Engineer: The target is a GntR family transcriptional regulator from Bacillota: MFRIDQRNSTPIYQQLVQEVKEAILKGLLRPSERLPSVRELAVQLTINPNTIQKSYQELERQGIIENLQGKGTFVAEHYRPTKDRERLSILKDDLRRILVDAHYLGLNEDELLRMVEQLLTELKMGEDNR

The starting nanobody is: QVQLQESGGGLVQAGGSLRLSCAVSGSTFGITSLGWYRQAPGKQREFVASITSDGSTFYRDSVKGRFTISRDNAKNTVYLQMNSLKPEDTAVYYCNAEQDVSGSYNPFADYWGQGTQVTVSS

A model of the two together, with the target as the first chain:
């Protein structure tokens, strides 16, 4: 089940998109597996259905999920990364800001690289028996 | 960037009516949804109703037919008309806005008001 903290400063939309992506990366949601409907998830999470609609639309735009009319919403069977150059440029700009902030927090290069390595490990291994 | 100010809460007897208002100010370009959540003591905050920029409305099942959301774009205000109120509707009601934010990797933001108390006595 997806965890949403409605009091978190992170928008609910962002939390839901991230939770779905991480569940897929960790293998908790498999290709072609059915996702809850917008209505089902709104009841389960007690959040605005519009937020879920927007989240599913963005995930579909990124090729992560597919909406099959009359049948529901599913994890894409054959995920292919989008080659969205604008989104990549925005991602790079965000990373630059993070690296600058890390400098002013006193992190050196080795500490930064270890932090990244740990996060990559966490996302690839998931939570399935650790 | 977006400020939300609720008003219209208060004490009302069961079966009564109340109208909540939420004044929206600040950087309002790109707001795609305005709505209401509520939180009773000791419970999770829960969705109540919303209205999108294209006029579509959504309601929690337990309030359908009793509550009506609307907006006045000239006043940048969203309203929640609450009829046939029940004691279980007692909660702090929060206004919420969702906004498309250009130039962001995650292009949506949300905002919350401070809340207004609604108390429905039996």
């Amino acid at each position: 089940m997806f965890r949403i903290d409605q009091r978190n400063s992170t928008p609910i939309y962002q939390q839901l998109v991230q939770e779905v992506k991480e569940a897929i990366l960790k293998g908790l949601l498999r290709p072609s597996e059915r996702l809850p409907s917008v209505r089902e998830l709104a009841v389960q999470l007690t959040i605005n259905p519009n937020t879920i609609q927007k989240s599913y639309q963005e995930l579909e735009r990124q090729g992560i999920i597919e909406n099959l009319q009359g049948k529901g919403t599913f994890v894409a069977e054959h995920y292919r990364p989008t080659k969205d150059r604008e989104r990549l440029s925005i991602l790079k700009d965000d990373l630059r800001r993070i690296l600058v902030d890390a400098h002013y927090l006193g992190l050196n290069e080795d500490e930064l690289l270890r932090m990244v390595e740990q996060l990559l490990t966490e996302l690839k291994m998931g939570e399935d028996n650790r | 960037q977006v400020q939300l100010q609720e008003s219209g809460g208060g004490l009302v007897q069961a079966g009564g009516s109340l109208r909540l208002s939420c004044a929206v100010s600040g950087s309002t370009f790109g707001i795609t949804s305005l709505g209401w959540y509520r939180q009773a003591p000791g419970k999770q905050r829960e969705f109540v109703a919303s209205i999108t920029s294209d006029g579509s409305t959504f309601y929690r099942d337990s309030v359908k037919g009793r509550f009506t959301i609307s907006r006045d774009n000239a006043k940048n205000t969203v309203y929640l008309q609450m009829n046939s109120l029940k004691p279980e509707d007692t909660a702090v009601y929060y206004c919420n806005a969702e906004q498309d934010v250009s130039g962001s990797y995650n292009p949506f933001a949300d905002y919350w008001g401070q809340g207004t108390q609604v108390t429905v006595s039996s």

Analyst: All structures and binding outcomes here are computed predictions, not measurements.

Engineer: Numbering sequentially along each chain, the first round is Tyr105Asn in the binder's CDR3. The tyrosine rests against the target's helical residues Arg87, Ile90 and Leu91. What happens?

Analyst: Predicted binding is essentially unchanged, so the starting design remains the template for further edits. Asn105 keeps only the contact with target Ile90, and binder Tyr37 stops leaning on target Asn48. The aromatic ring at 105 appears dispensable.

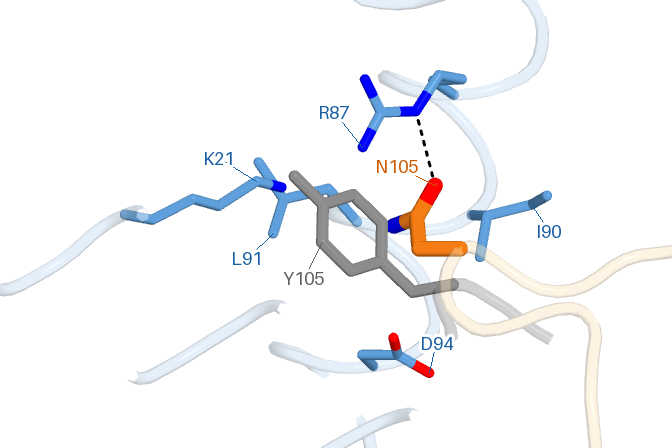
Tyr105Asn is shown with the old side chain in gray, the new one in orange, and target residues including Arg87, Ile90 and Leu91 in blue. Throughout, dashed lines are the polar contacts of just the one model drawn; the text goes by what most predictions agree on, which may be fewer bonds.

Engineer: What about Gly103Tyr with Pro107Leu, both in CDR3? The glycine grazes target Ile90, and the proline sits against target Tyr13.

Analyst: That is a large predicted loss. No reliable binding arrangement emerges, so there are no new contacts to read. Glycine permits unusual backbone angles and proline restricts them, so either replacement could disturb the loop's shape.

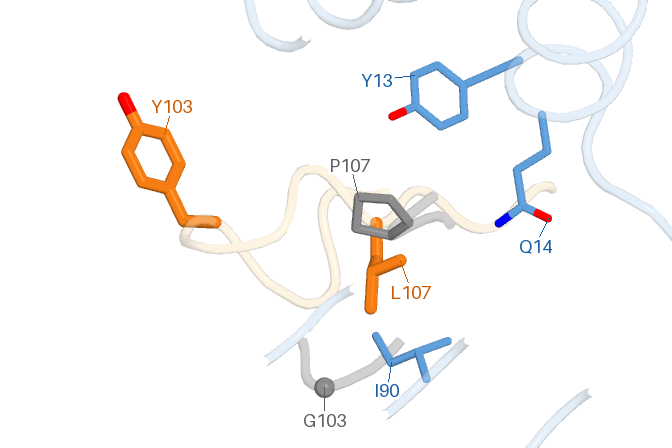
Pro107Leu and Gly103Tyr are shown with target Tyr13, Gln14 and Ile90.

Engineer: Next come Glu98Gln and Phe108Val in CDR3. Glu98 hydrogen-bonds to target Asn50 and Thr51. Phe108 lies against target Tyr13 and Lys54, and its backbone bonds to target Gln14.

Analyst: The pair gives a predicted loss, and the binder's placement becomes uncertain. Neutral glutamine may accept hydrogen bonds less well than glutamate, or valine may be too short to fill the ring's space. This round cannot separate those possibilities.

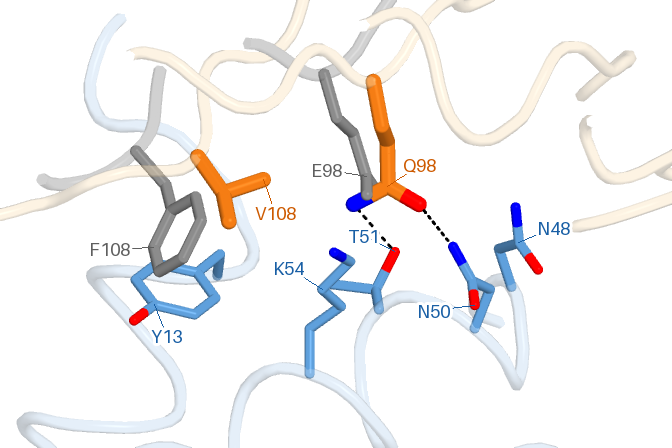
Glu98Gln and Phe108Val appear with target Tyr13, Asn50, Thr51 and Lys54.

Engineer: How does Asp100Asn fare? That CDR3 aspartate has no consistent contact with the target.

Analyst: It brings a predicted gain and enters the template. Asn100 has no lasting target contact either, and binder Tyr37 loses its packing against target Asn48, so the contacts do not explain the result. Removing a negative charge might favor the loop's bound shape, but that is conjecture.

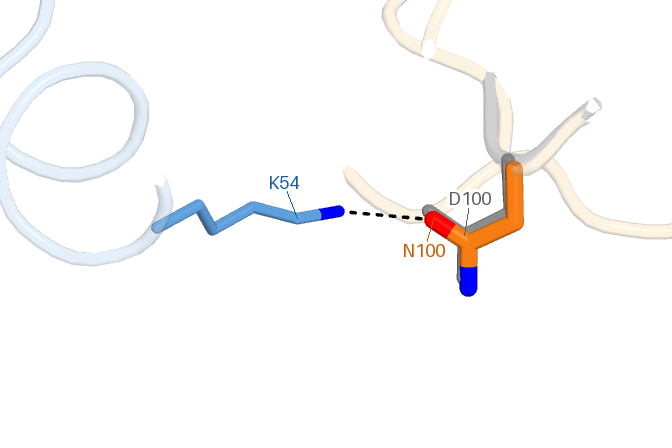
Asp100Asn is shown with target Lys54.

Engineer: Now take Thr32Ile in CDR1 with Gly103Phe in CDR3. In this template, Thr32 hydrogen-bonds to target Lys54, while Gly103 just brushes target Ile90.

Analyst: The result is a predicted loss. Ile32 touches target Lys54 without the hydrogen bond, and Phe103 finds no stable partner. The lysine may prefer a polar neighbor, and an unburied phenyl ring may be costly, but neither edit is isolated.

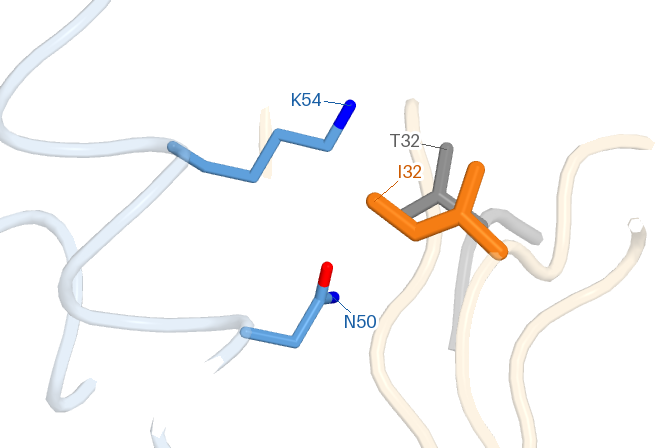
Thr32Ile is drawn with target Asn50 and Lys54.

Engineer: What does Ser50Val do? This CDR2 serine hydrogen-bonds to Asn48, in a loop of the target.

Analyst: It causes a large predicted loss, leaving no dependable model of the complex. Valine lacks the hydroxyl and adds branched bulk. Binder Ser33 also bonds to target Asn48 in the template, so the edit probably disrupts a closely fitted polar site.

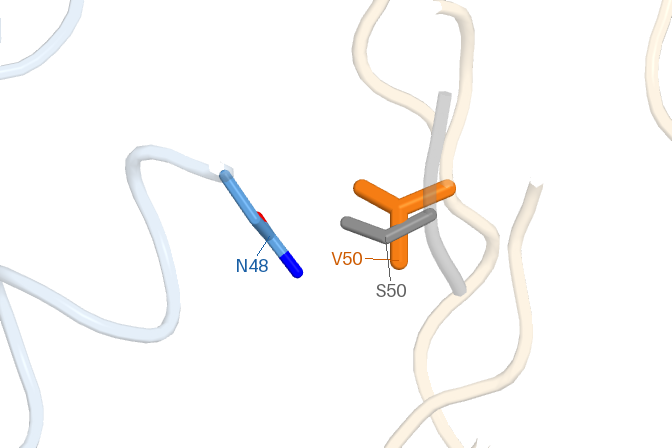
Ser50Val appears with target Asn48.

Engineer: The next round pairs Ser33Asn in CDR1 with Asp110Glu in CDR3. Ser33 makes that bond to target Asn48, while Asp110 touches target Pro11 and hydrogen-bonds to the backbone of target Ile12.

Analyst: A large predicted loss follows, and the binder cannot be placed with confidence. Both edits preserve polarity but lengthen the side chain, which suggests that reach matters at one or both positions.

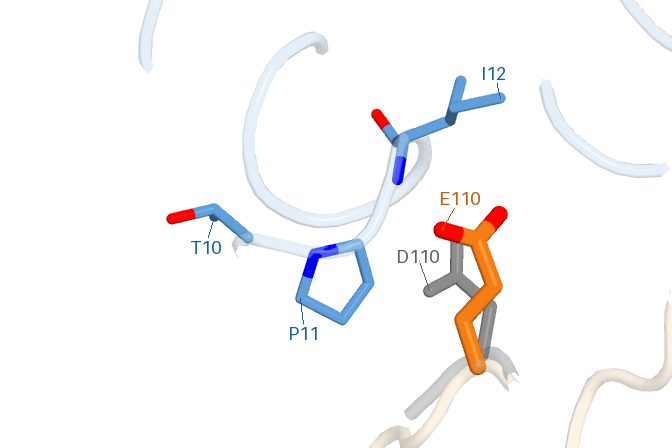
Asp110Glu is shown with target Thr10, Pro11 and Ile12.

Engineer: What about Tyr105Asn together with Phe108Ile? In the template, Tyr105 contacts target Arg87, Ile90 and Leu91 and bonds to the backbone of target Asp94. Phe108 rests on target Tyr13.

Analyst: This is a predicted gain, and both edits carry forward. Asn105 hydrogen-bonds to the backbone of target Arg87 and lies against that residue and Ile90. Ile108 contacts target Tyr13 and Lys54, and binder Pro107 regains contact with that tyrosine. The smaller side chains may let CDR3 settle more closely. Tyr105Asn alone was neutral, which hints at a role for Ile108, but that was on an earlier template, so the credit stays with the pair.

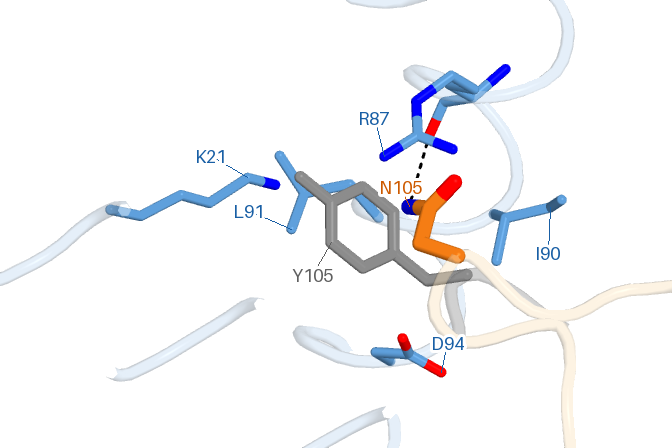
Tyr105Asn is drawn with target Arg87, Ile90, Leu91 and Asp94.

Engineer: Next is Glu98Tyr. Here the glutamate sits against target Thr51 and hydrogen-bonds to it.

Analyst: The predicted loss is large, with no trustworthy bound arrangement. A bulky, uncharged ring probably cannot reproduce the carboxylate's fit against this polar part of the target helix.

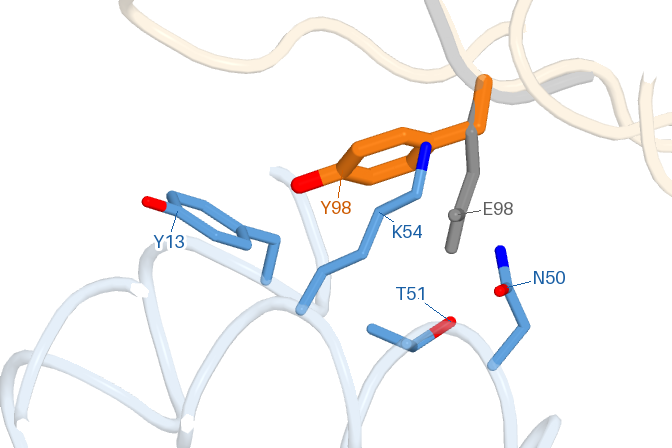
Glu98Tyr is overlaid on the earlier design's pose, with target Tyr13, Asn50, Thr51 and Lys54.

Engineer: And Glu98Tyr combined with Gly103Ser? That replaces the same partner of target Thr51, plus the glycine that skims target Ile90.

Analyst: Again there is a large predicted loss, and the placement is unresolved. Glu98Tyr was enough for that by itself, so all we learn about Ser103 is that it does not compensate.

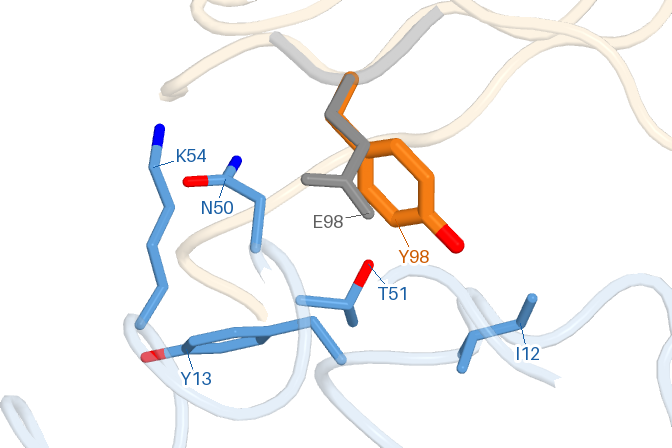
Glu98Tyr is superimposed on the earlier design's pose, with target Ile12, Tyr13, Asn50, Thr51 and Lys54.

Engineer: How about Asn105Leu with Ile108Phe? Asn105 touches target Arg87 and Ile90 and bonds to the arginine's backbone, while Ile108 meets target Tyr13 and Lys54.

Analyst: Together they produce a large predicted loss, and the modelled complex is too uncertain to interpret. Leucine's side chain cannot hydrogen-bond as asparagine or tyrosine can, and phenylalanine may undo the loop's closer fit. Earlier templates tolerated Phe108, so its return may not be the whole explanation.

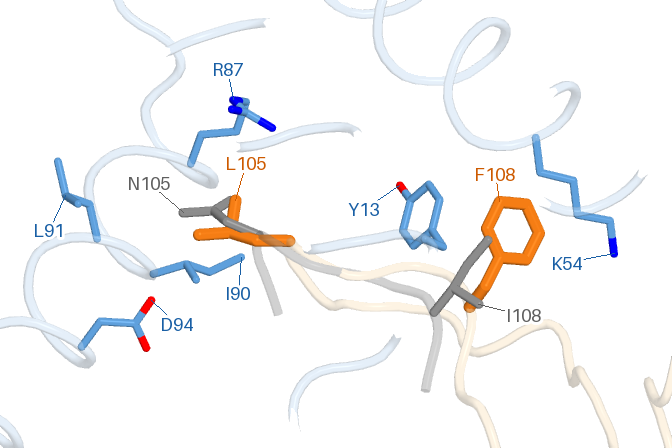
Asn105Leu and Ile108Phe appear with target Tyr13, Lys54, Arg87 and Ile90.

Engineer: Then come Phe58Asn in CDR2 and Asn106Tyr in CDR3. Phe58 lies against target Pro49, and Asn106 against target Gln14.

Analyst: They yield a predicted gain, and both join the template. Asn58 still touches target Pro49. Tyr106 spreads across target Tyr13, Gln14 and Val17 and hydrogen-bonds to target Gln18. Elsewhere, the backbone of binder Arg45 gains a bond to target Thr46, while binder Thr52 loses contact with target Asn50. Tyrosine plausibly suits this helix by offering a broad ring with a polar tip, though Asn58 may also contribute.

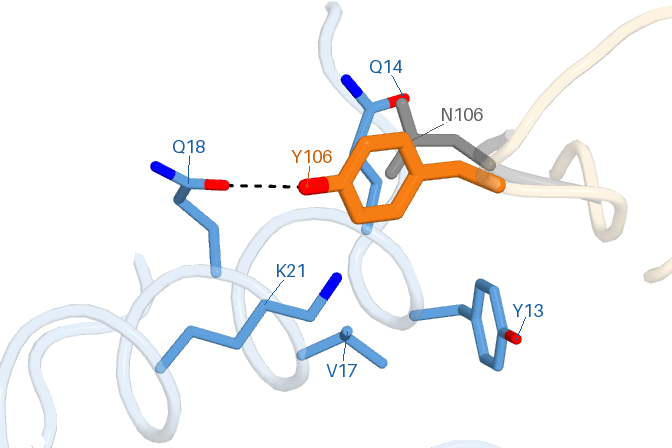
Asn106Tyr is shown with target Tyr13, Gln14, Val17 and Gln18.

Engineer: What happens with Ala109Phe? This CDR3 alanine makes only glancing contact with target Pro11.

Analyst: It leads to a large predicted loss, without a credible placement for the binder. There may be too little room for a ring, which could displace the neighboring binder residues Ile108 and Asp110.

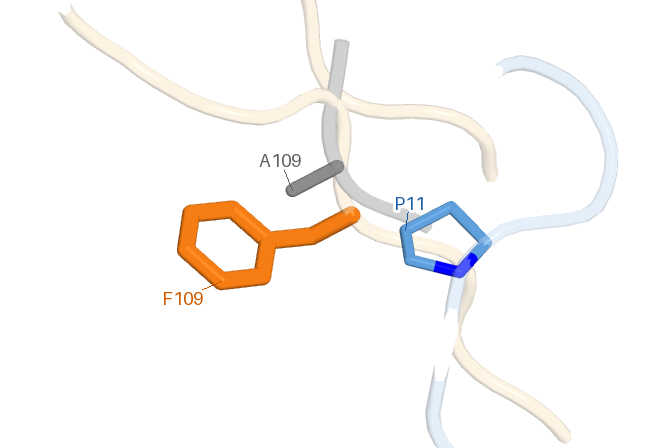
Ala109Phe is drawn with target Pro11.

Engineer: Now consider Ser33Glu with Asp110Ser. Ser33 bonds to target Asn48, and Asp110 rests on target Pro11 while bonding to the backbone of target Ile12.

Analyst: This round shows a large predicted loss. Glu33 bonds to target Asn48 and Asn50, and binder Asp61 gains a salt bridge with target Arg39. However, Ser110 keeps only the contact with target Pro11, and binder Glu98 loses its packing against target Thr51. The missing backbone bond may outweigh the additions, or the longer residue at 33 may strain the fit.

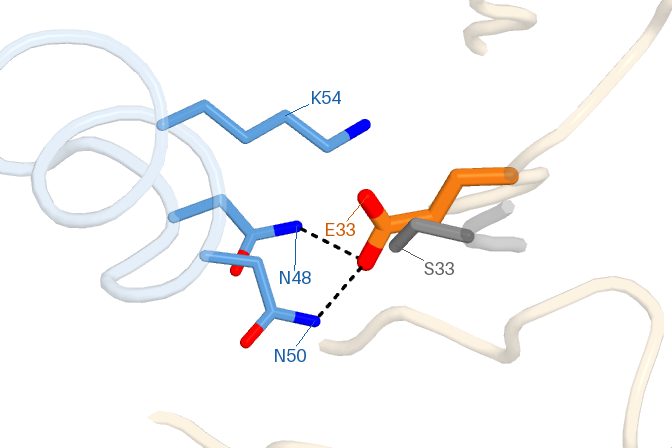
Ser33Glu appears with target Asn48, Asn50 and Lys54.

Engineer: What about Ser50Val with Glu98Gln? The serine bonds to target Asn48, and the glutamate both touches and bonds to target Thr51.

Analyst: The outcome is a large predicted loss. The binder adopts a different pose, with Val50 against target Arg34 and Lys71, and Gln98 bonding to that arginine. These contacts probably reflect the loss of the original polar anchoring. Ser50Val alone was damaging earlier, so the share due to Gln98 is unclear.

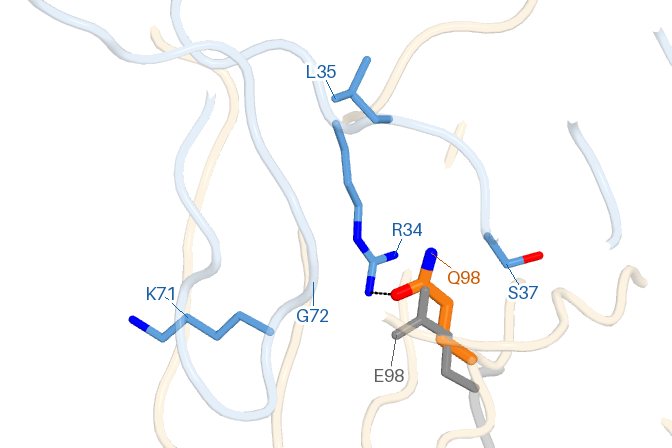
Glu98Gln is shown with the old binder overlaid on the new pose, alongside target Arg34, Leu35, Ser37 and Lys71.

Engineer: Which design comes out best overall?

Analyst: It is the template carrying Phe58Asn, Asp100Asn, Tyr105Asn, Asn106Tyr and Phe108Ile, a large predicted gain over the start with a confidently modelled interface. Its sequence is: QVQLQESGGGLVQAGGSLRLSCAVSGSTFGITSLGWYRQAPGKQREFVASITSDGSTNYRDSVKGRFTISRDNAKNTVYLQMNSLKPEDTAVYYCNAEQNVSGSNYPIADYWGQGTQVTVSS

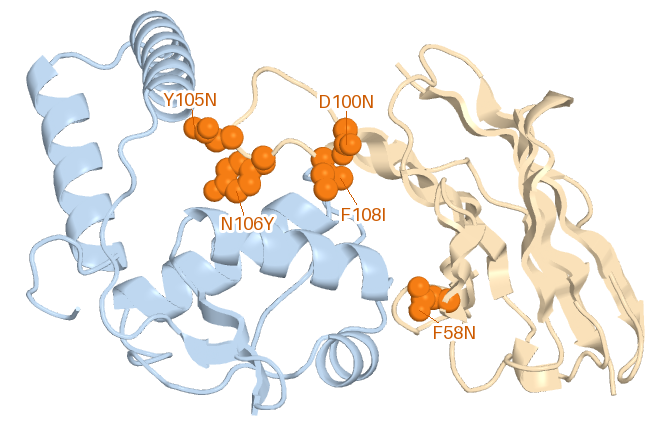
The final complex shows the target in pale blue and the binder in pale orange, with side chains that differ from the start as orange spheres.

Engineer: So what does this target want from a binder?

Analyst: The predictions favor a close polar fit around the target loop from Thr46 to Asn48. Binder Ser33 and Ser50 offer small hydroxyl groups to that asparagine, while framework residues Tyr37, Arg45, Glu46 and Phe47 hold the loop, although those framework positions were never varied. Binder Glu98 supplies a carboxylate for target Thr51, and binder Asp110 a shorter one for the backbone of target Ile12, which binder Trp112 also contacts.

Along the target helices, the favored CDR3 combines a compact hydrogen-bonding residue at 105, tyrosine at 106, proline at 107 and hydrophobic isoleucine at 108. Asparagine is preferred to aspartate at binder position 100 and is accommodated at 58. Most of these preferences rest on paired edits.

The clearest things to avoid are valine at binder position 50 and aromatic bulk at 98 or 109. With less certainty, the predictions also favor keeping the binder's Thr32 and Gly103, and leaving its side chains at 33 and 110 at their present length.